Interviewer: The target is an arthropod guanine nucleotide exchange factor: MEVLEATDMPLAGKMQVDPVCHREFVRWQEKPCVDNREDLFVARLYREDVLPCLHFPNSHLAAQVLRAIEENCITIEAVTAANPFPRRCSLLEASRVCQYRMRLGDSGAPWHHISQLCRNRITSVCDLFCYLRYIQQGLVRSSLQEMYWEVMRRRRSVALARLGLPSC

The starting nanobody is: EVQLVESGGGLVQAGGSLRLSCAASGFSIEGSDVTWYRQAPGKEREWVAAIDFRGSTNYADSVKGRFTISRDNSKNTVYLQMNSLKPEDTAVYYCNVLTSPLESPRFSYWGQGTQVTVSS

Predicted structure:
């Protein structure tokens, strides 16, 4: 097996891309709309990353989390306790050390205690959506190539969080 | 690491002034909502003053005209200027930061508090 890297340099640049994923992103970013779930790029994100990462035992609350992420109305706060006892994690429906609580709406909405792993999964999906919203709002000044790889990096973080692995 | 540190508290005579600082590290205060609370012994924590991400300010009736909240993004710090202090203002003062609504999720952070004591 000789040198694959020396003979496979792409014509357009220094990196190889998945042509299907790249094309879907390029088309989406020309007229970005995160809410358009029929768009091929957005549909792939939901199917491959978002929905698997937010699949929790408490399916009713999980649906509320997804809606709150889409509406950008989720707040997270560390639970301040000297020696917290395990308590029921609202999303896992199991007893865990719940280092955080989340609020799914305005300041009048109830708080739900969640474990670190739940917080990590939610935050990773939030980070992905946040970047897509910045693109939609015209707030990202990066090149098309830089935007593509940042999206892929955030997608990787969602996958790692789903598996309970640290971000790279 | 993320931290909020309140400072500037102390002992002051009635009618005097103090300036509290809420300094953030590990995240940007720019575009955040910042709220000062206070808690006297045996009482519930009460809201005092707020500055929202747009710079709009609000004050509790008990401090209107005496307290001024402001933000300095270059120092990543929010201030509470407290004038015409009364013994009733004696409390531990806490700042709360809610990160920018352009970020997701929004994180809520609390400082450890700074003591203000107003003697008569």
């Amino acid at each position: 097996m000789e040198v694959l890297e020396a003979t496979d340099m792409p014509l357009a640049g220094k990196m190889q891309v998945d042509p299907v994923c790249h094309r879907e992103f390029v088309r989406w970013q020309e007229k970005p709309c995160v809410d358009n779930r029929e768009d091929l790029f957005v549909a792939r994100l939901y199917r491959e990353d978002v929905l698997p990462c937010l699949h929790f035992p408490n399916s009713h609350l999980a649906a509320q989390v997804l809606r709150a992420i889409e509406e950008n109305c989720i707040t997270i706060e560390a639970v301040t306790a000297a020696n917290p006892f395990p308590r029921r994690c609202s999303l896992l429906e199991a007893s865990r050390v719940c280092q955080y609580r989340m609020r799914l709406g305005d300041s009048g909405a109830p708080w739900h205690h969640i474990s670190q792993l739940c917080r990590n999964r939610i935050t990773s999906v939030c980070d992905l959506f946040c970047y897509l919203r910045y693109i939609q709002q015209g707030l990202v000044r990066s090149s098309l190539q830089e935007m593509y790889w940042e999206v892929m990096r955030r997608r990787r973080s969602v996958a790692l969080a789903r598996l309970g692995l640290p971000s790279c | 690491e993320v931290q909020l540190v309140e400072s500037g508290g102390g002992l002051v005579q009635a009618g005097g002034s103090l300036r509290l600082s809420c300094a953030a590290s590990g995240f940007s205060i720019e575009g955040s909502d910042v709220t000062w609370y206070r808690q006297a012994p045996g009482k519930e924590r009460e809201w005092v003053a707020a500055i929202d991400f747009r710079g709009s300010t609000n004050y509790a009736d008990s401090v209107k005209g005496r307290f001024t909240i402001s933000r300095d993004n270059s120092k990543n710090t929010v201030y509470l200027q407290m004038n015409s202090l009364k013994p009733e203002d004696t409390a531990v003062y806490y700042c709360n930061v809610l990160t920018s609504p352009l970020e997701s999720p929004r994180f809520s952070y609390w400082g450890q508090g700074t003591q203000v004591t107003v003697s008569s």

Designer: All structures and outcomes here are computed predictions, and none has been checked by experiment.

Interviewer: Numbering each chain sequentially, what does Leu102Asn do in the binder's CDR3 loop?

Designer: Predicted affinity is about the same, so the parent sequence stays. The backbone of Leu102 hydrogen-bonds to target Tyr134, whereas asparagine only grazes that residue and Cys130. This suggests the bond contributes little.

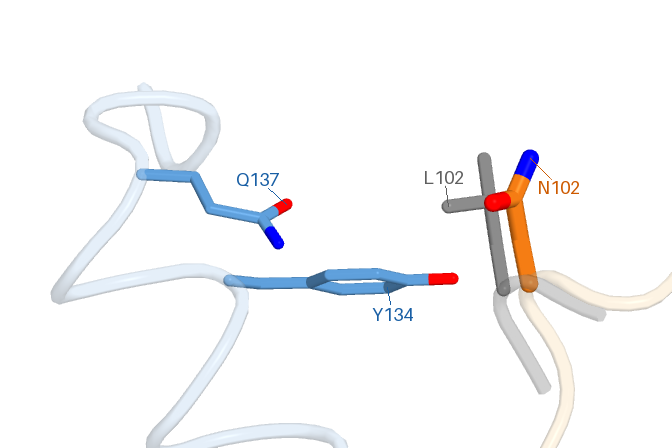
Leu102Asn is shown with the old side chain gray, the new one orange, and target Tyr134 and Gln137 blue. These views use one predicted model apiece and draw its polar contacts as dashes; a bond that most other predictions lack is treated as absent in the text.

Interviewer: What about Pro105Arg, Arg106Tyr and Ser108Ile, further along CDR3?

Designer: That mutant is predicted to bind far more weakly. In the parent sequence, Pro105 nestles against target Ile74, Ile76, Thr123 and Cys126, while Arg106 and Ser108 pair backbone to backbone with the target strand carrying those isoleucines. The mutant cannot be placed reliably, so its contacts are unknown.

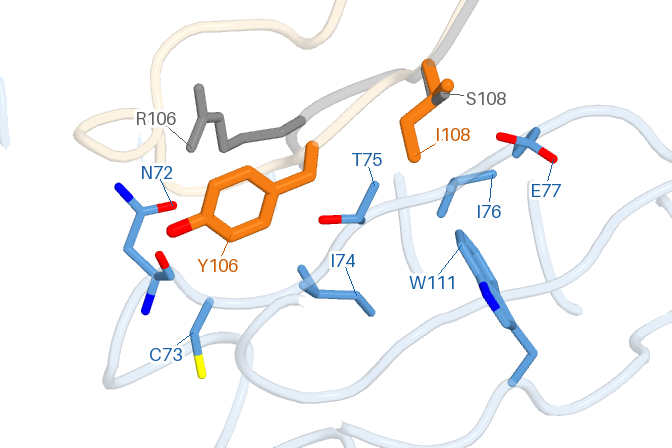
Arg106Tyr and Ser108Ile are overlaid on the parent's pose beside target Ile74, Ile76 and Glu77.

Interviewer: And Phe107Tyr?

Designer: Predicted binding is essentially unchanged, and the swap is not kept. Phenylalanine rests against target Ile76 and Arg119. Tyrosine keeps the Ile76 contact and hydrogen-bonds to Arg119 and Thr123, perhaps only repaying the cost of taking its hydroxyl out of water.

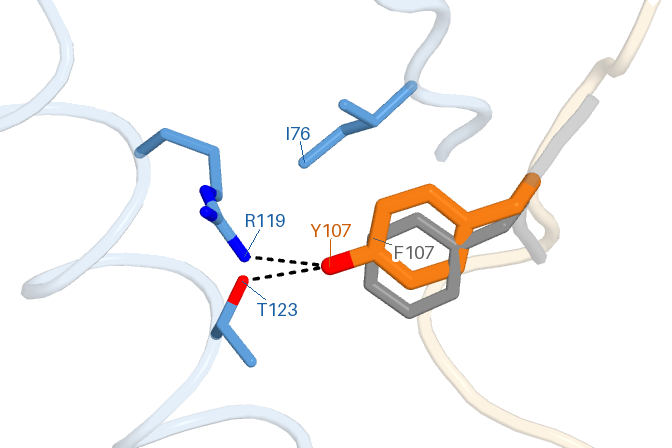
Phe107Tyr appears with target Ile76, Arg119 and Thr123.

Interviewer: How does Ser108Ala fare?

Designer: It is predicted to destabilize the complex greatly. Alanine preserves the backbone bond to target Ile76 and still lies against Glu77, but the hydrogen bond to Glu77 disappears. Serine's hydroxyl, a good partner for a carboxylate, therefore seems important.

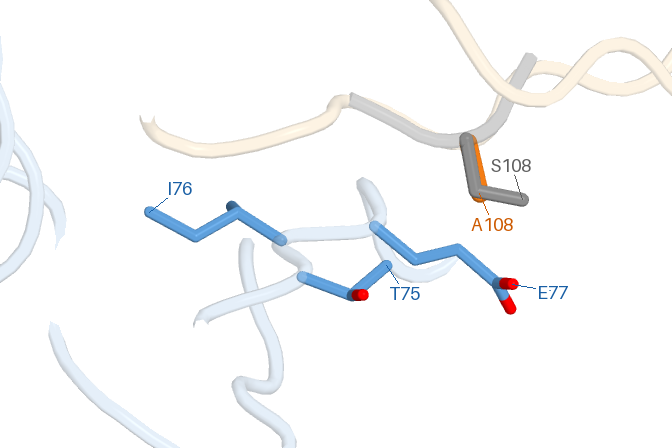
Ser108Ala appears with target Thr75, Ile76 and Glu77.

Interviewer: What happens with Ser104Tyr, Pro105Tyr and Ser108Val?

Designer: Predicted affinity is much lower, and no dependable pose emerges. The parent's Ser104 hydrogen-bonds to Asn72 in a target loop. The tyrosines may crowd this region, and valine lacks a hydroxyl for target Glu77, but these effects cannot be separated.

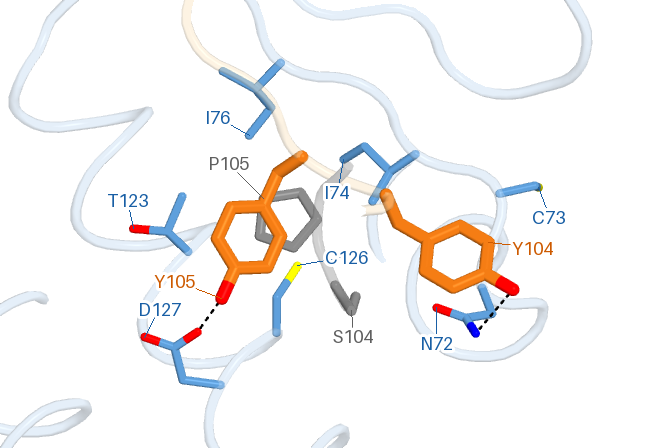
Pro105Tyr and Ser104Tyr are drawn with target Asn72, Ile74, Thr123 and Cys126.

Interviewer: And Glu30Leu in CDR1, with Glu103Ser and Ser108Ala?

Designer: This mutant is expected to bind far more weakly, and its placement is uncertain. In the parent sequence, Glu30 has no lasting contact, and Glu103 only brushes target Asn72, Cys130 and Tyr134. Ser108Ala could explain the drop, given its effect alone.

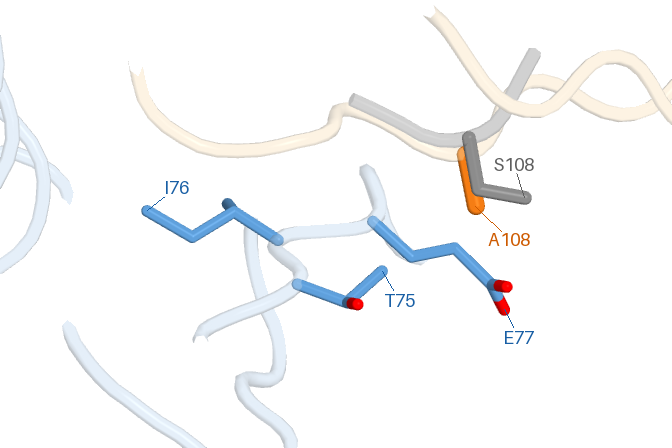
Ser108Ala is drawn beside target Thr75, Ile76 and Glu77.

Interviewer: What about Ser28Thr, Pro101Arg and Phe107Trp?

Designer: Together they are predicted to stabilize the complex, and this mutant becomes the parent sequence. Position 28, in CDR1, makes no steady contact either way, and Arg101 retains proline's backbone bond to target Asn72. Tryptophan keeps the contacts with target Ile76 and Arg119 and also reaches Tyr100, while binder Arg106 now leans on target Thr75. The larger ring plausibly fills more space, though no swap is isolated.

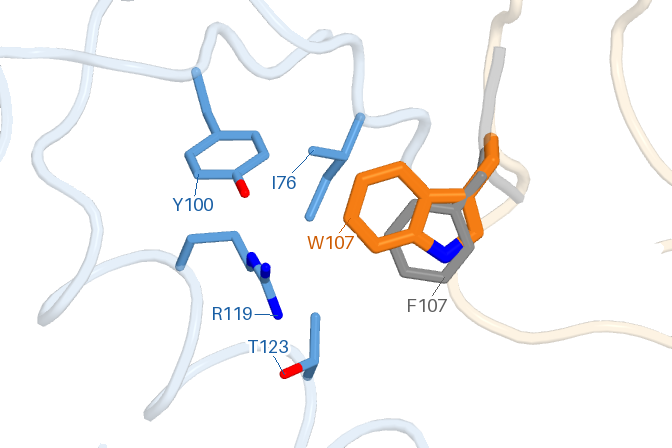
Phe107Trp appears among target Ile76, Tyr100, Arg119 and Thr123.

Interviewer: How do Pro105Leu, Arg106Lys and Ser108Thr compare?

Designer: Predicted affinity falls sharply, with no trustworthy pose. Lysine keeps the charge and threonine the hydroxyl, yet that is not enough in this combination. Losing proline's rigidity or adding a branch at 108 might disturb the pairing with the target strand.

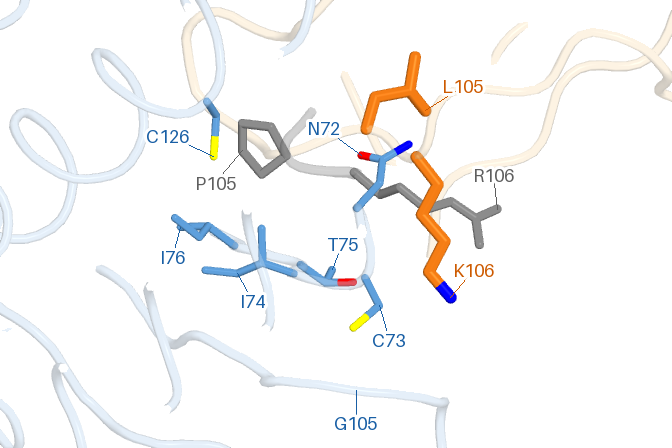
Pro105Leu and Arg106Lys are shown with target Ile74, Thr75, Ile76 and Cys126.

Interviewer: And Asn96Glu, Ser104Asn and Pro105Met?

Designer: They are predicted to destabilize the complex severely, leaving its arrangement unclear. Binder Asn96 skims target Glu77, so glutamate there might be repelled. Flexible methionine may also substitute poorly for proline against the target's isoleucines.

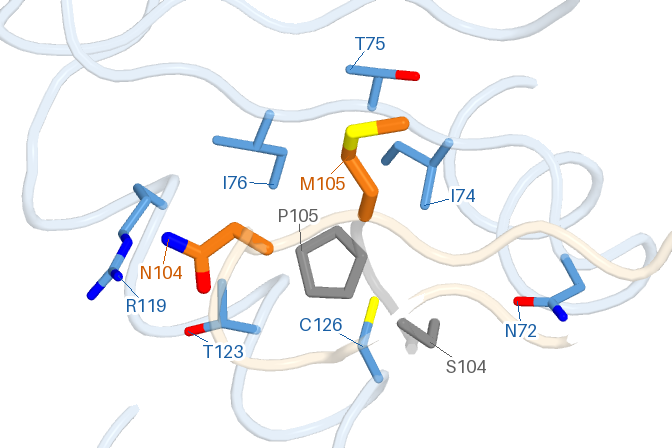
Pro105Met and Ser104Asn appear with target Asn72, Ile74, Ile76 and Cys126.

Interviewer: What does Leu98Glu do?

Designer: This mutant is predicted to bind more tightly and becomes the parent sequence. Leu98, in CDR3, hardly reaches target Thr75 and Arg103, whereas glutamate forms a salt bridge with Arg103. As this is the only swap, the charge pairing is the likely reason.

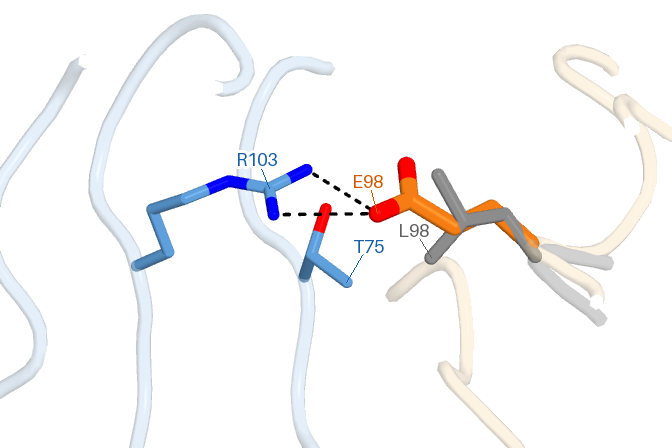
Leu98Glu is drawn with target Thr75 and Arg103.

Interviewer: What about Glu98Tyr, Trp107Leu and Ser108Phe?

Designer: Predicted affinity is far lower. Without a reliable pose, the new contacts are unknown, but the swaps remove the charge facing target Arg103, the broad ring against Tyr100 and the hydroxyl serving Glu77.

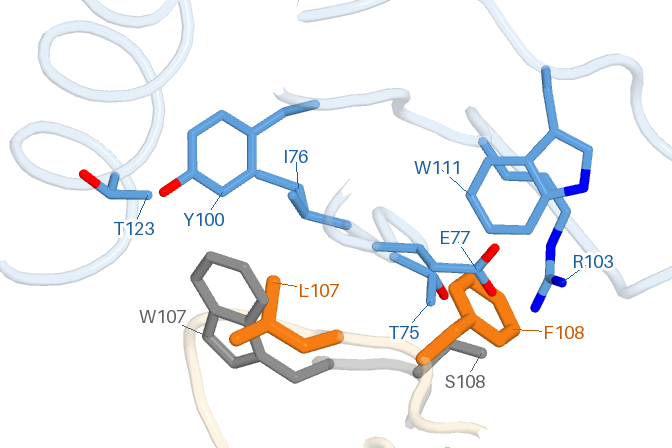
Trp107Leu and Ser108Phe are overlaid on the parent's pose near target Ile76, Glu77 and Tyr100.

Interviewer: And Glu30Arg, Leu102Asn and Ser104Leu?

Designer: Predicted affinity is higher, and all three enter the parent sequence. Position 104 trades its hydrogen bond to target Asn72 for packing against Ile69, Asn72 and Cys126. Arg30 finds no steady partner, and position 102 loses its bond to target Tyr134, now just grazing Asn72. Burying leucine against the target's helices may explain the gain, although the swaps come together.

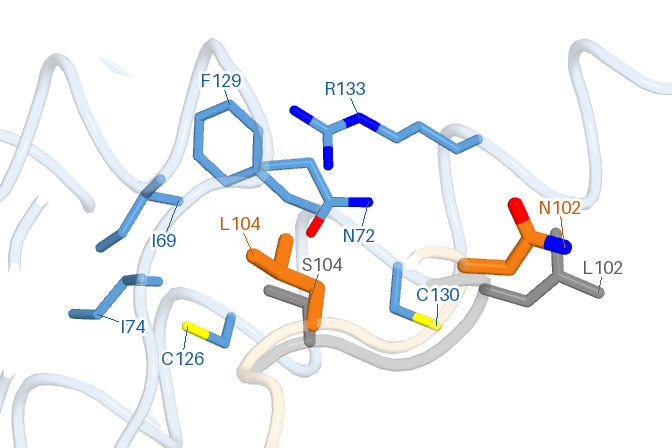
Ser104Leu and Leu102Asn are shown with target Ile69, Asn72, Cys126 and Cys130.

Interviewer: What happens with Arg101Pro, Leu104Ser and Trp107Phe?

Designer: Restoring these starting residues is predicted to weaken binding greatly. Position 101 keeps its backbone bond to target Asn72, serine exchanges leucine's packing for a hydrogen bond to that residue, and phenylalanine holds only target Ile76, where tryptophan also meets Tyr100, Arg119 and Thr123. The lost packing apparently outweighs any relief from binder Arg106 no longer sitting near the similarly charged target Arg103.

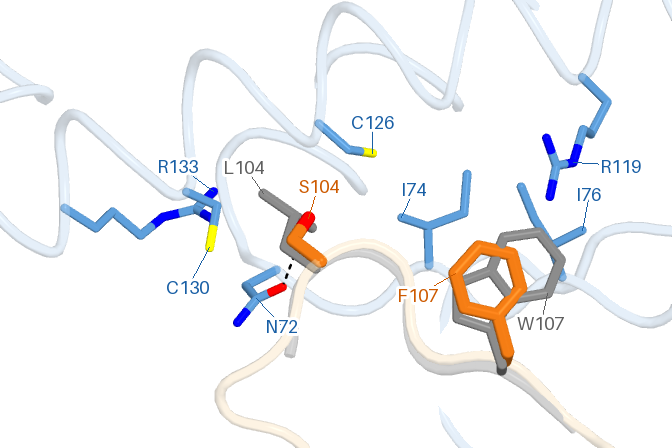
Leu104Ser and Trp107Phe appear with target Asn72, Ile76, Arg119 and Cys126.

Interviewer: How about Glu98Asp, Pro105Ile and Arg106Gly?

Designer: The complex is predicted to be much less stable, with no clear pose. Aspartate may be too short to reach target Arg103, while removing proline and adding glycine could loosen the segment that pairs with target Ile74 and Ile76.

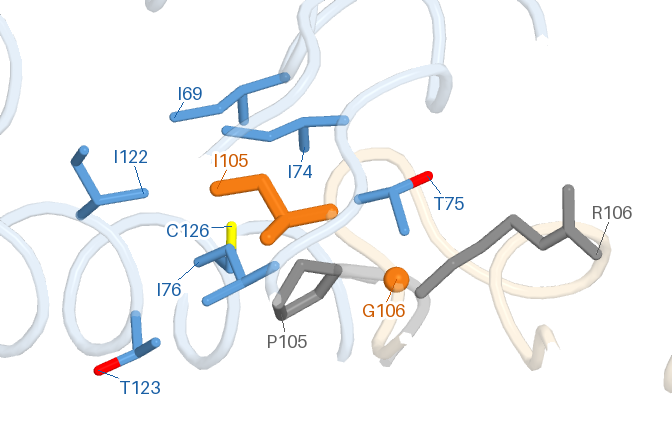
Pro105Ile and Arg106Gly are overlaid on the parent's pose by target Ile74, Ile76 and Cys126.

Interviewer: And Leu104Arg, Arg106Lys and Trp107Phe?

Designer: That mutant is predicted to bind far more weakly, and its position is unresolved. Arginine would bring charge to the largely nonpolar patch at target Ile69 and Cys126, and phenylalanine offers less surface than tryptophan. Lysine's share is unknown.

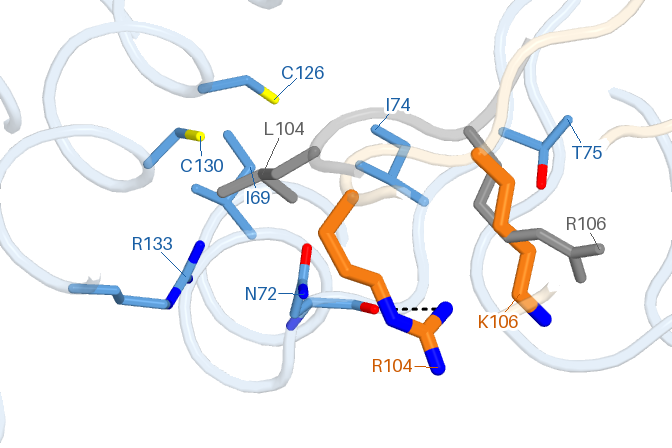
Leu104Arg and Arg106Lys are drawn with target Ile69, Asn72, Thr75 and Cys126.

Interviewer: Which design is best overall?

Designer: The one carrying Ser28Thr, Glu30Arg, Leu98Glu, Pro101Arg, Leu102Asn, Ser104Leu and Phe107Trp has a confidently modelled interface and far higher predicted affinity than the start: EVQLVESGGGLVQAGGSLRLSCAASGFTIRGSDVTWYRQAPGKEREWVAAIDFRGSTNYADSVKGRFTISRDNSKNTVYLQMNSLKPEDTAVYYCNVETSRNELPRWSYWGQGTQVTVSS

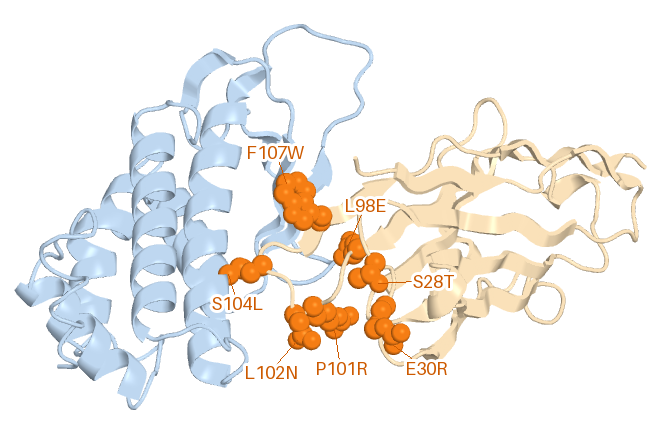
The whole complex shows the target pale blue, the binder pale orange, and side chains that differ from the start as orange spheres.

Interviewer: What does this target want from a binder?

Designer: The predictions favor a CDR3 whose backbone at 106 and 108 pairs with the target strand at Ile74 and Ile76. On either side, the backbone at 101 bonds to target Asn72, and framework Trp110 bonds to and lies against target Glu77. The clearest side-chain preferences are serine at 108 for target Glu77 and glutamate at 98 for target Arg103. Combined swaps also support hydrophobic leucine at 104 and a broad tryptophan ring at 107.

They argue against removing the hydroxyl at 108 or shrinking 104 and 107 together. Pro105, wedged between the target's strand and helix, is also best kept: every mutant replacing it has far lower predicted affinity, though each carries other swaps too.